A binder for this site has to cover nonpolar side chains while accommodating the serines and charged residues scattered among them. The surface is mostly helical and belongs to a JmjC domain-containing protein from Streptomyces. All structures and outcomes here are computed predictions, not laboratory measurements.

Target sequence: MTVVAENSIASQFLARLWSAVLPTYMRAEEQQRVAHFVSAFDPAYLERLPLPLKGERSEAQTVALVDDAEFHREVSSDAIEAAYQERRRTRVYEGMDARSDGWYSVTALQLARLARCRVACSMYESSSGDRNIGAHVDQWLGAIVQMRGVKSWTLWPSADGEPQQIITRTGDVLLIPRDIKHEVTTPDYSVHLVFAFMTGQPIG

Starting minibinder, 82 residues: MTLYEKQEDVVDLIAKLNEADDDKESAEVYIEKLKKEFKKFEEFYNENHDDDDDDDEEERLKEMLKDLVDLIVKSYKEDFED

Predicted structure:
């Protein structure tokens, strides 16, 4: 794989991602609004992109098997597989931005330049029936790209308001500002990427 | 027409450029079209924005889109100039 191919993939991906979220990204950062961008990508395009699925480890990533608030981290393919088979849990591929030869690493670097903040990349892989991460908040603004399958989201943008229900399908993007409580269920096999923007928000 | 709607012309050319990335002649044509289309976007911005404005959001949009276009143009020049 040449540098030309990785840069080309990242440029195409970034153009579609950034054009979909750019106007809302600035408002979401300031207004605390969840945004769902339906069909920001052609599903067939995303399905062709290489991803390290089924618990494969790269040099720069750990895989956390997640059940509610319990994170069990492993660093070898055999240990990840054994832990998954012992109790089926969502696999969270951490530190994907640290892989210098992957298009998702190049994308994270380019996003960091454009947004002028650090951007981390992680991936969530779930099968139907897997245990999942519980309701939580994040200290960063998340741009979630649905890469495979379907995810169901419940979000609380206002503590006093009705929760928001969103279903993301392959090709969709979901933008979740920092400090918005959310939880997920996985009705069928699902893979999504998270680009975590470490914005310098004032203490509020 | 809003500035957000106007950006789609630029984004569409970025998509076409990426689809043509293995054909040097097509990529060079689309790079020039992209530069021209972004210039039209800037002219639209300038015609619809006053110096007295408090609309920093649209100025940031223009700046972020410019940075994206510049990155893409540079990336393609490096790919095709060796």
């Amino acid at each position: 794989m040449t540098v030309v191919a990785e840069n080309s993939i990242a440029s195409q991906f970034l153009a579609r991602l950034w054009s979909a979220v750019l106007p809302t990204y600035m408002r979401a950062e300031e207004q605390q609004r969840v945004a769902h961008f339906v069909s920001a990508f052609d599903p067939a395009y995303l399905e062709r992109l290489p991803l390290p699925l089924k618990g494969e480890r790269s040099e720069a990533q750990t895989v956390a098997l997640v059940d509610d608030a319990e994170f069990h981290r492993e660093v070898s393919s055999d240990a990840i597989e054994a832990a998954y088979q012992e109790r089926r849990r969502t696999r969270v591929y951490e530190g994907m931005d640290a892989r210098s030869d992957g298009w998702y690493s190049v994308t994270a670097l380019q996003l960091a330049r454009l947004a002028r903040c650090r951007v981390a990349c992680s991936m969530y892989e779930s099968s139907s029936g897997d245990r999942n991460i519980g309701a939580h908040v994040d200290q960063w603004l998340g741009a979630i790209v649905q890469m495979r399958g379907v995810k169901s989201w419940t979000l609380w943008p206002s503590a006093d308001g009705e929760p928001q229900q969103i279903i993301t399908r392959t090709g969709d993007v979901l933008l979740i500002p920092r400090d918005i409580k959310h939880e997920v269920t996985t009705p069928d096999y699902s893979v999504h990427l998270v680009f975590a923007f470490m914005t310098g928000q004032p203490i509020g | 027409m809003t500035l957000y709607e106007k950006q789609e012309d630029v984004v569409d050319l970025i998509a076409k450029l990426n689809e043509a990335d293995d054909d040097k002649e097509s990529a060079e044509v689309y790079i020039e079209k992209l530069k021209k289309e972004f210039k039209k976007f800037e002219e639209f911005y300038n015609e619809n924005h006053d110096d007295d404005d408090d609309d920093d959001e649209e100025e940031r949009l223009k700046e972020m889109l410019k940075d994206l276009v510049d990155l893409i143009v540079k990336s393609y020049k490096e790919d095709f100039e060796d």

At the start, the binder's third helix lays L61, M64, L68 and L71 against a patch that includes the target's L14, W18, L22 and M26. From the first helix, binder V11 touches target S19.

## Trial 1

Do L to F at position 71 and D to K at position 79 weaken or strengthen the predicted association? They strengthen it greatly, and both are kept.

In the third helix, F71 retains the leucine's contacts with target L14 and Q110 and also reaches S11 and L114. K79 only grazes target Q12. The broader ring plausibly fills this partly nonpolar spot better, though the paired substitutions cannot be credited separately.

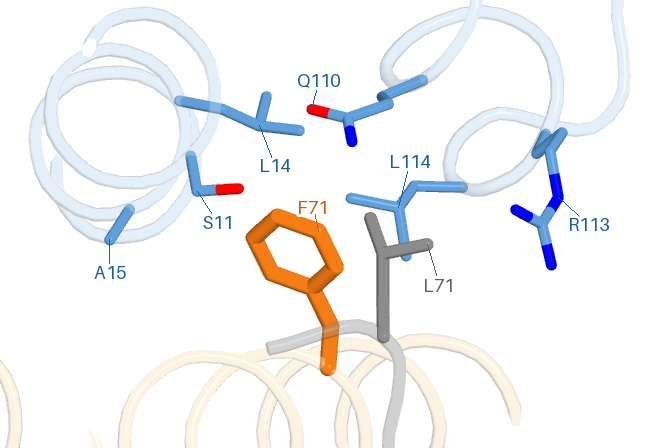
L to F at binder position 71 near target S11, L14, Q110 and L114, with the old side chain gray, the new one orange and target residues blue. Only one of the repeated predictions is pictured each time, with dashes for its possible hydrogen bonds; the text follows the consensus of the predictions, so the two can differ.

## Trial 2

Does A to Q at position 15 improve predicted binding? Yes, and it is carried forward.

The alanine, in the first helix, has no lasting contact, while the longer glutamine brushes target S19 and A20. So light a touch does not fully explain the gain.

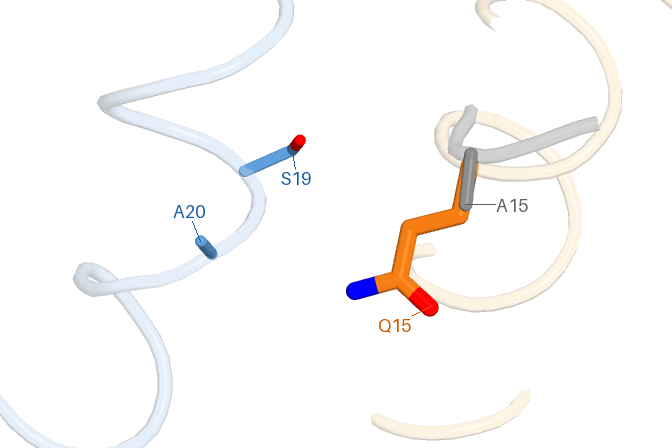
A to Q at binder position 15, beside target S19 and A20.

## Trial 3

Suppose V to T at position 11, N to L at 18 and L to F at 61 are said to improve predicted binding. Would you agree? Disagree; it is about equal, and none is kept.

T11 gives up the valine's packing on target P23 and merely skims S19. L18 still rests on target A15 and R16 but loses the asparagine's hydrogen bonds. F61 extends from target M26 to L22 and P23. Gains and losses may cancel.

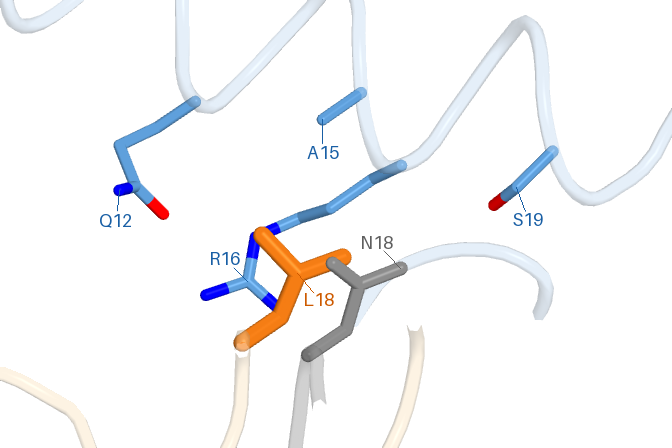
N to L at binder position 18, near target A15 and R16.

## Trial 4

Do E to L at position 57 and L to F at 61 weaken or strengthen the modelled association? They weaken it.

Binder E57 forms a salt bridge with target R27, although it lies near the like-charged E30. Leucine removes both interactions and sets a hydrocarbon against E30, probably a poor match. F61 leaves target M26 for L22 and P23, so either substitution could be responsible.

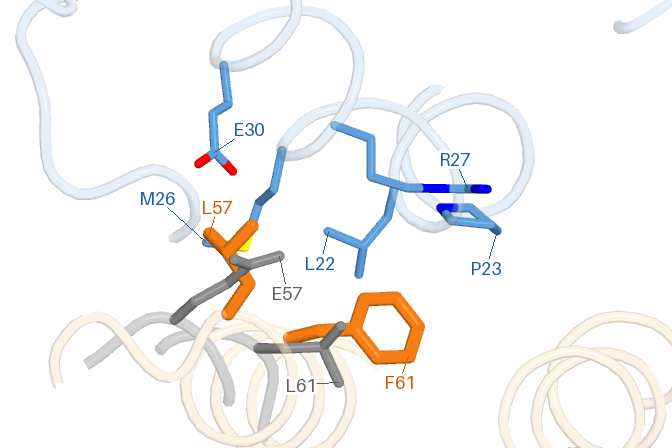
E to L at binder position 57 and L to F at 61, with target L22, P23, M26, R27 and E30.

## Trial 5

Do D to N at position 21, E to S at 63 and I to Y at 72 make a better binder? No, a far worse one is predicted.

The variant has no reliable placement, so only the old contacts offer clues. Binder D21, in a loop, and E63 pair with target R16 and R116 respectively, and neutral replacements cannot form those salt bridges. Tyrosine may also be too bulky where I72 meets target A15.

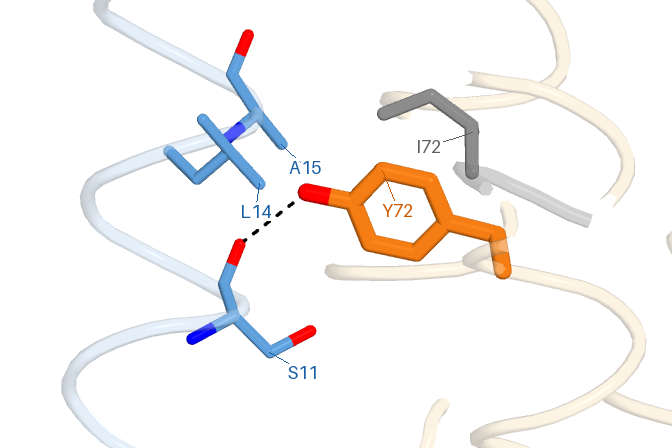
I to Y at binder position 72, near target S11, L14 and A15.

## Trial 6

Would you agree that N to L at position 18, E to N at 57 and L to Y at 68 outdo the best design so far? Agree; predicted binding improves, and all three are kept.

Y68 preserves the leucine's packing on target W18, S19 and L22 and adds L114. It also hydrogen bonds to the S19 side chain and the backbone of A15 and S19, so tyrosine serves both the nonpolar and polar sides of this spot.

N57 turns an unfavorable charge pairing with target E30 into a hydrogen bond and touches M26, while binder E8 takes over the salt bridge to R27. L18 stays against target A15 and R16. This trial alone cannot apportion the gain.

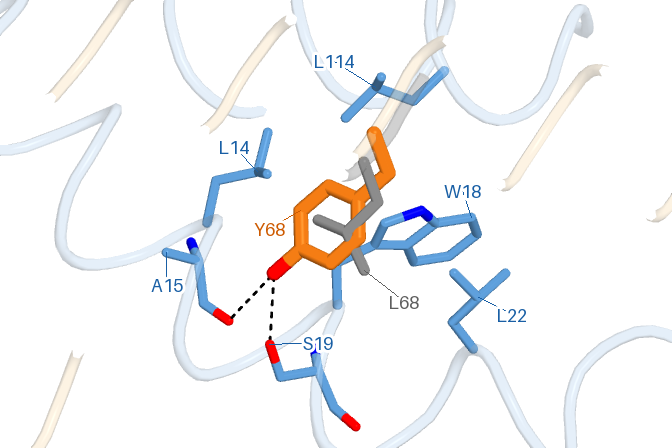
L to Y at binder position 68, among target A15, W18, S19, L22 and L114.

## Trial 7

Do D to W at position 21, L to F at 61 and Y to L at 68 weaken or strengthen the computed association? They weaken it.

W21 finds target Q12, and F61 again trades M26 for L22 and P23. L68 keeps only target W18 and S19, with no hydrogen bonds. The new packing apparently fails to repay the losses.

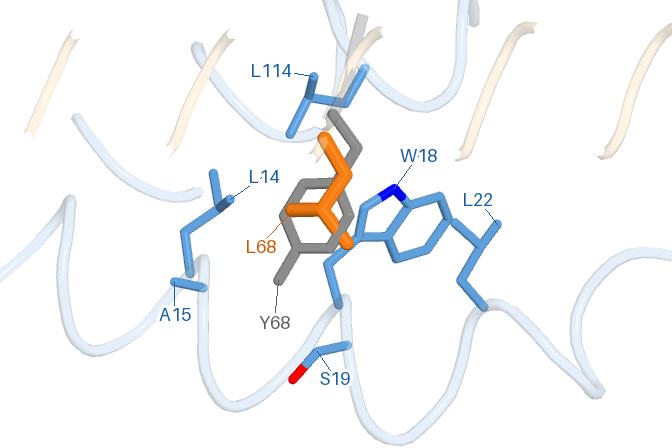
Y to L at binder position 68, near target W18, S19 and L22.

## Trial 8

Does Y to L at position 68, alone, improve predicted binding? No, it makes it worse.

Leucine still covers target W18, S19 and L22, but misses L114 and has no hydroxyl to offer A15 or S19. The salt bridge from binder E8 to target R27 also disappears. This lone reversal shows that tyrosine contributes, probably through both reach and hydrogen bonding.

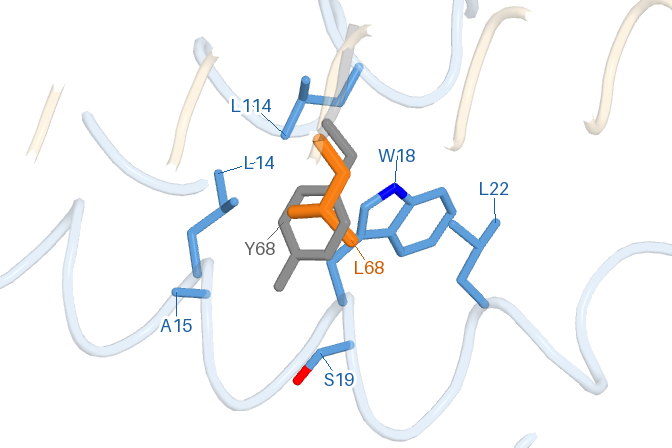
Y to L at binder position 68, with target A15, W18, S19 and L114.

## Trial 9

Is it fair to say that L to F at position 18, L to K at 61 and F to H at 71 bind better? No, the prediction is far worse.

No dependable complex emerges. Lysine brings a charge to where L61 meets target M26, and histidine is more polar than the ring lying on target L14 and L114. F18 might crowd target A15 and R16. Any of these could be the cause.

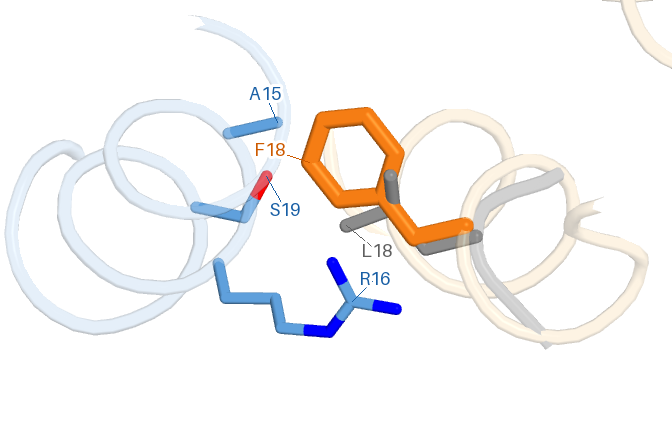
L to F at binder position 18, overlaid on the earlier design's pose near target A15, R16 and S19.

## Trial 10

Does V to Q at position 11 weaken or strengthen the predicted association? It weakens it greatly.

Valine sits against target S19 and P23, whereas the glutamine variant cannot be placed with confidence. A longer, polar side chain presumably fits poorly where a compact hydrocarbon meets the proline ring.

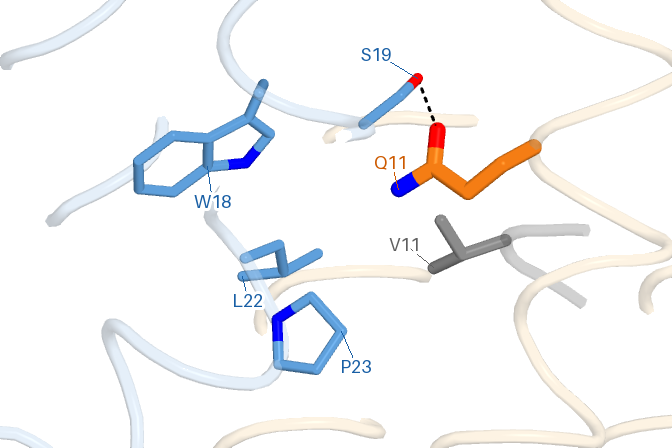
V to Q at binder position 11, near target S19 and P23.

## Trial 11

Do E to K at position 8 and Y to L at 68 make a better binder? No, a worse one is expected.

K8, in the first helix, cannot pair with the positive target R27 and settles on nothing else. L68 again lacks the tyrosine's hydrogen bonds. Since leucine alone already does worse, the cost of the charge reversal is unclear.

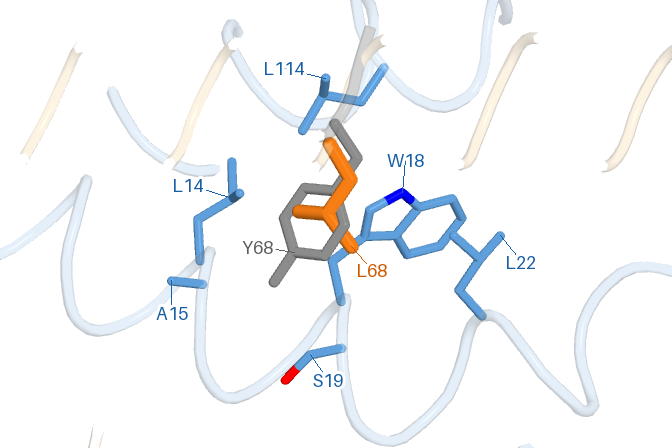
Y to L at binder position 68, beside target A15, W18 and S19.

## Trial 12

Would you accept that V to T at position 11 improves predicted binding? You should not; it is far worse.

Threonine nearly matches valine's shape but swaps a methyl for a hydroxyl. It keeps target P23 and loses S19, and the bridge from binder E8 to target R27 goes too. Polarity seems unwelcome here, although trial 3 tolerates this substitution in different company, so context matters.

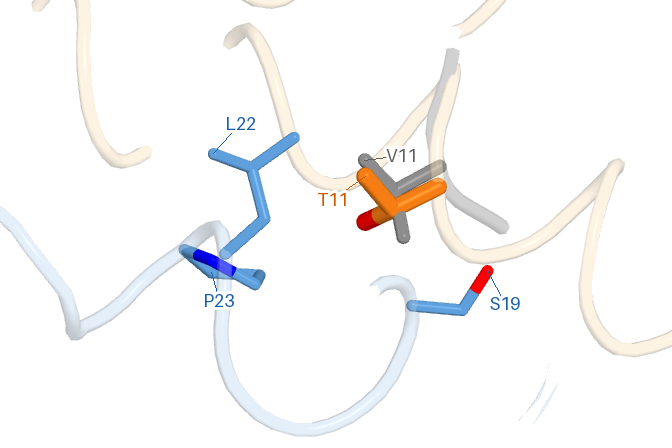
V to T at binder position 11, with target S19, L22 and P23.

## Trial 13

Do E to K at position 8, L to F at 61 and Y to L at 68 weaken or strengthen the modelled association? They weaken it greatly.

The losses at positions 8 and 68 repeat those of trial 11, and the only added substitution is F61, which abandons target M26 for L22 and P23. Binder V11 also loses target P23. The steeper decline suggests that, in this background, the ring disturbs neighboring packing.

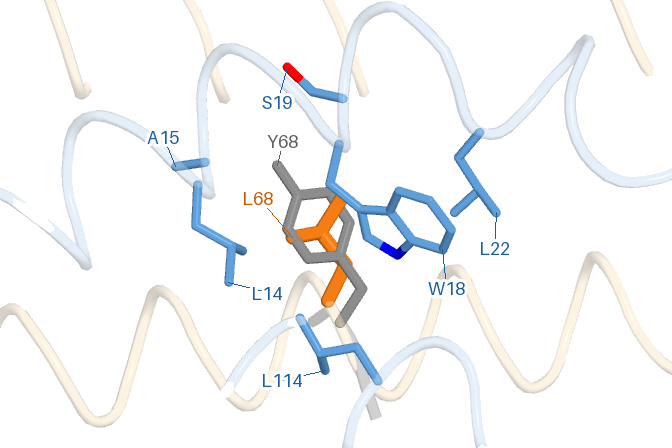
Y to L at binder position 68, near target W18, S19 and L114.

## Trial 14

Do Q to A at position 7 and F to N at 71 improve predicted binding? No, they make it far worse.

A7 forfeits only a glancing touch on target L22 and P23. The small, polar N71 loses the ring's entire hold on target S11, L14, Q110 and L114. That is the likelier cause, though it is not tested alone.

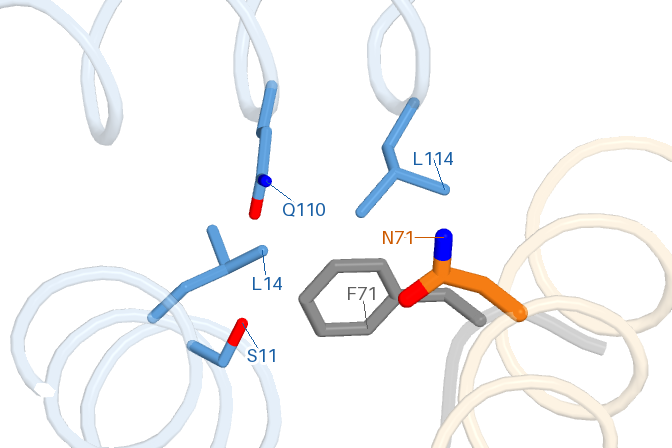
F to N at binder position 71, with target S11, L14, Q110 and L114.

## Trial 15

Would you agree that E to K at position 8, L to V at 13 and L to F at 61 bind better? Disagree; predicted binding is far worse.

The variant finds no trustworthy pose. K8 removes the partner of target R27, and F61 replaces the leucine on M26. Binder L13 has no stable target contact, so valine could act indirectly, perhaps because it favors helices less. The causes remain unresolved.

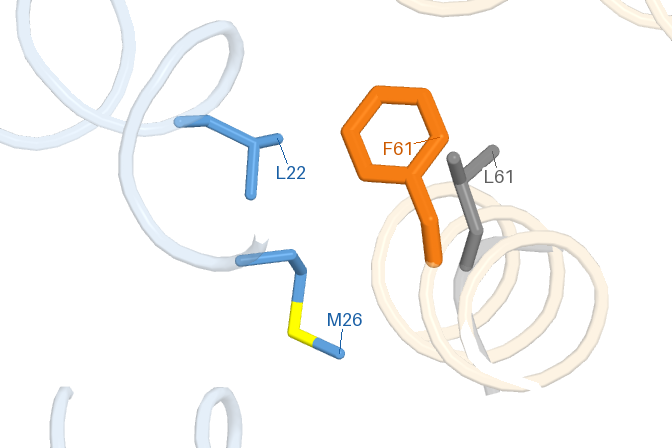
L to F at binder position 61, near target L22 and M26.

## Trial 16

Do I to V at position 14, Y to M at 68 and F to W at 71 weaken or strengthen the computed association? They weaken it greatly.

V14 settles against target S19. M68 covers target W18, S19 and L22 without the tyrosine's hydrogen bonds. W71 keeps target S11 and L14 and gains A15, but leaves Q110 and L114. Neither position now reaches L114, which may contribute to the decline.

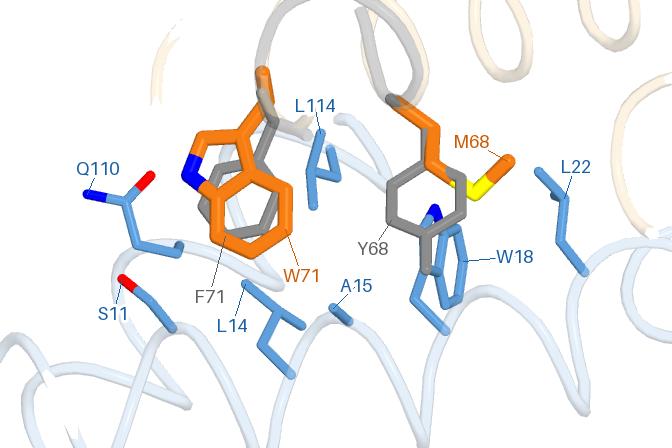
Y to M at binder position 68 and F to W at 71, among target S11, L14, W18, Q110 and L114.

## What this target wants

The best design overall comes from trial 6 and is predicted to bind far better than the start. It carries Q15, L18, N57, Y68, F71 and K79, and its modelled interface is confident.

Final sequence: MTLYEKQEDVVDLIQKLLEADDDKESAEVYIEKLKKEFKKFEEFYNENHDDDDDDDNEERLKEMLKDYVDFIVKSYKEKFED

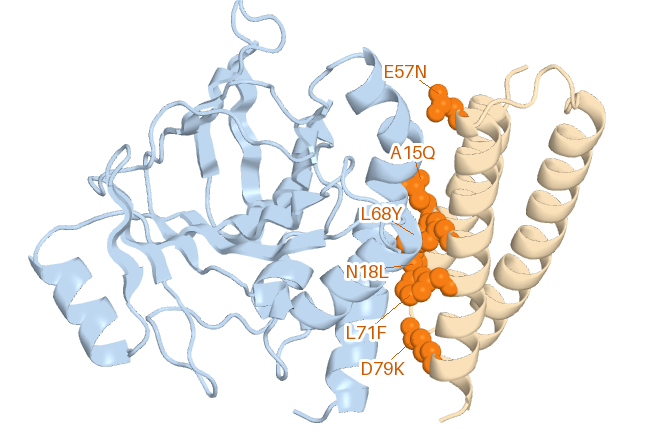
The final complex, with the target pale blue, the binder pale orange and side chains that differ from the start as orange spheres.

The predictions favor a third helix with tyrosine at 68, packing on target W18 and L22 while hydrogen bonding to A15 and S19, and phenylalanine at 71, spanning target L14 and L114. Binder L61 and M64 extend this cover over target M26. In the first helix, they favor compact, nonpolar valine at 11 and glutamine over alanine at 15.

Around that core, binder E8 meets target R27, E63 and D67 meet R116, and neutral N57 meets E30, though their individual worth is not established.

The predictions most clearly discourage polar residues at 11 and leucine at 68. With less certainty, because they come in combinations, they also discourage phenylalanine or lysine at 61, lysine at 8, methionine at 68, and histidine, asparagine or tryptophan at 71.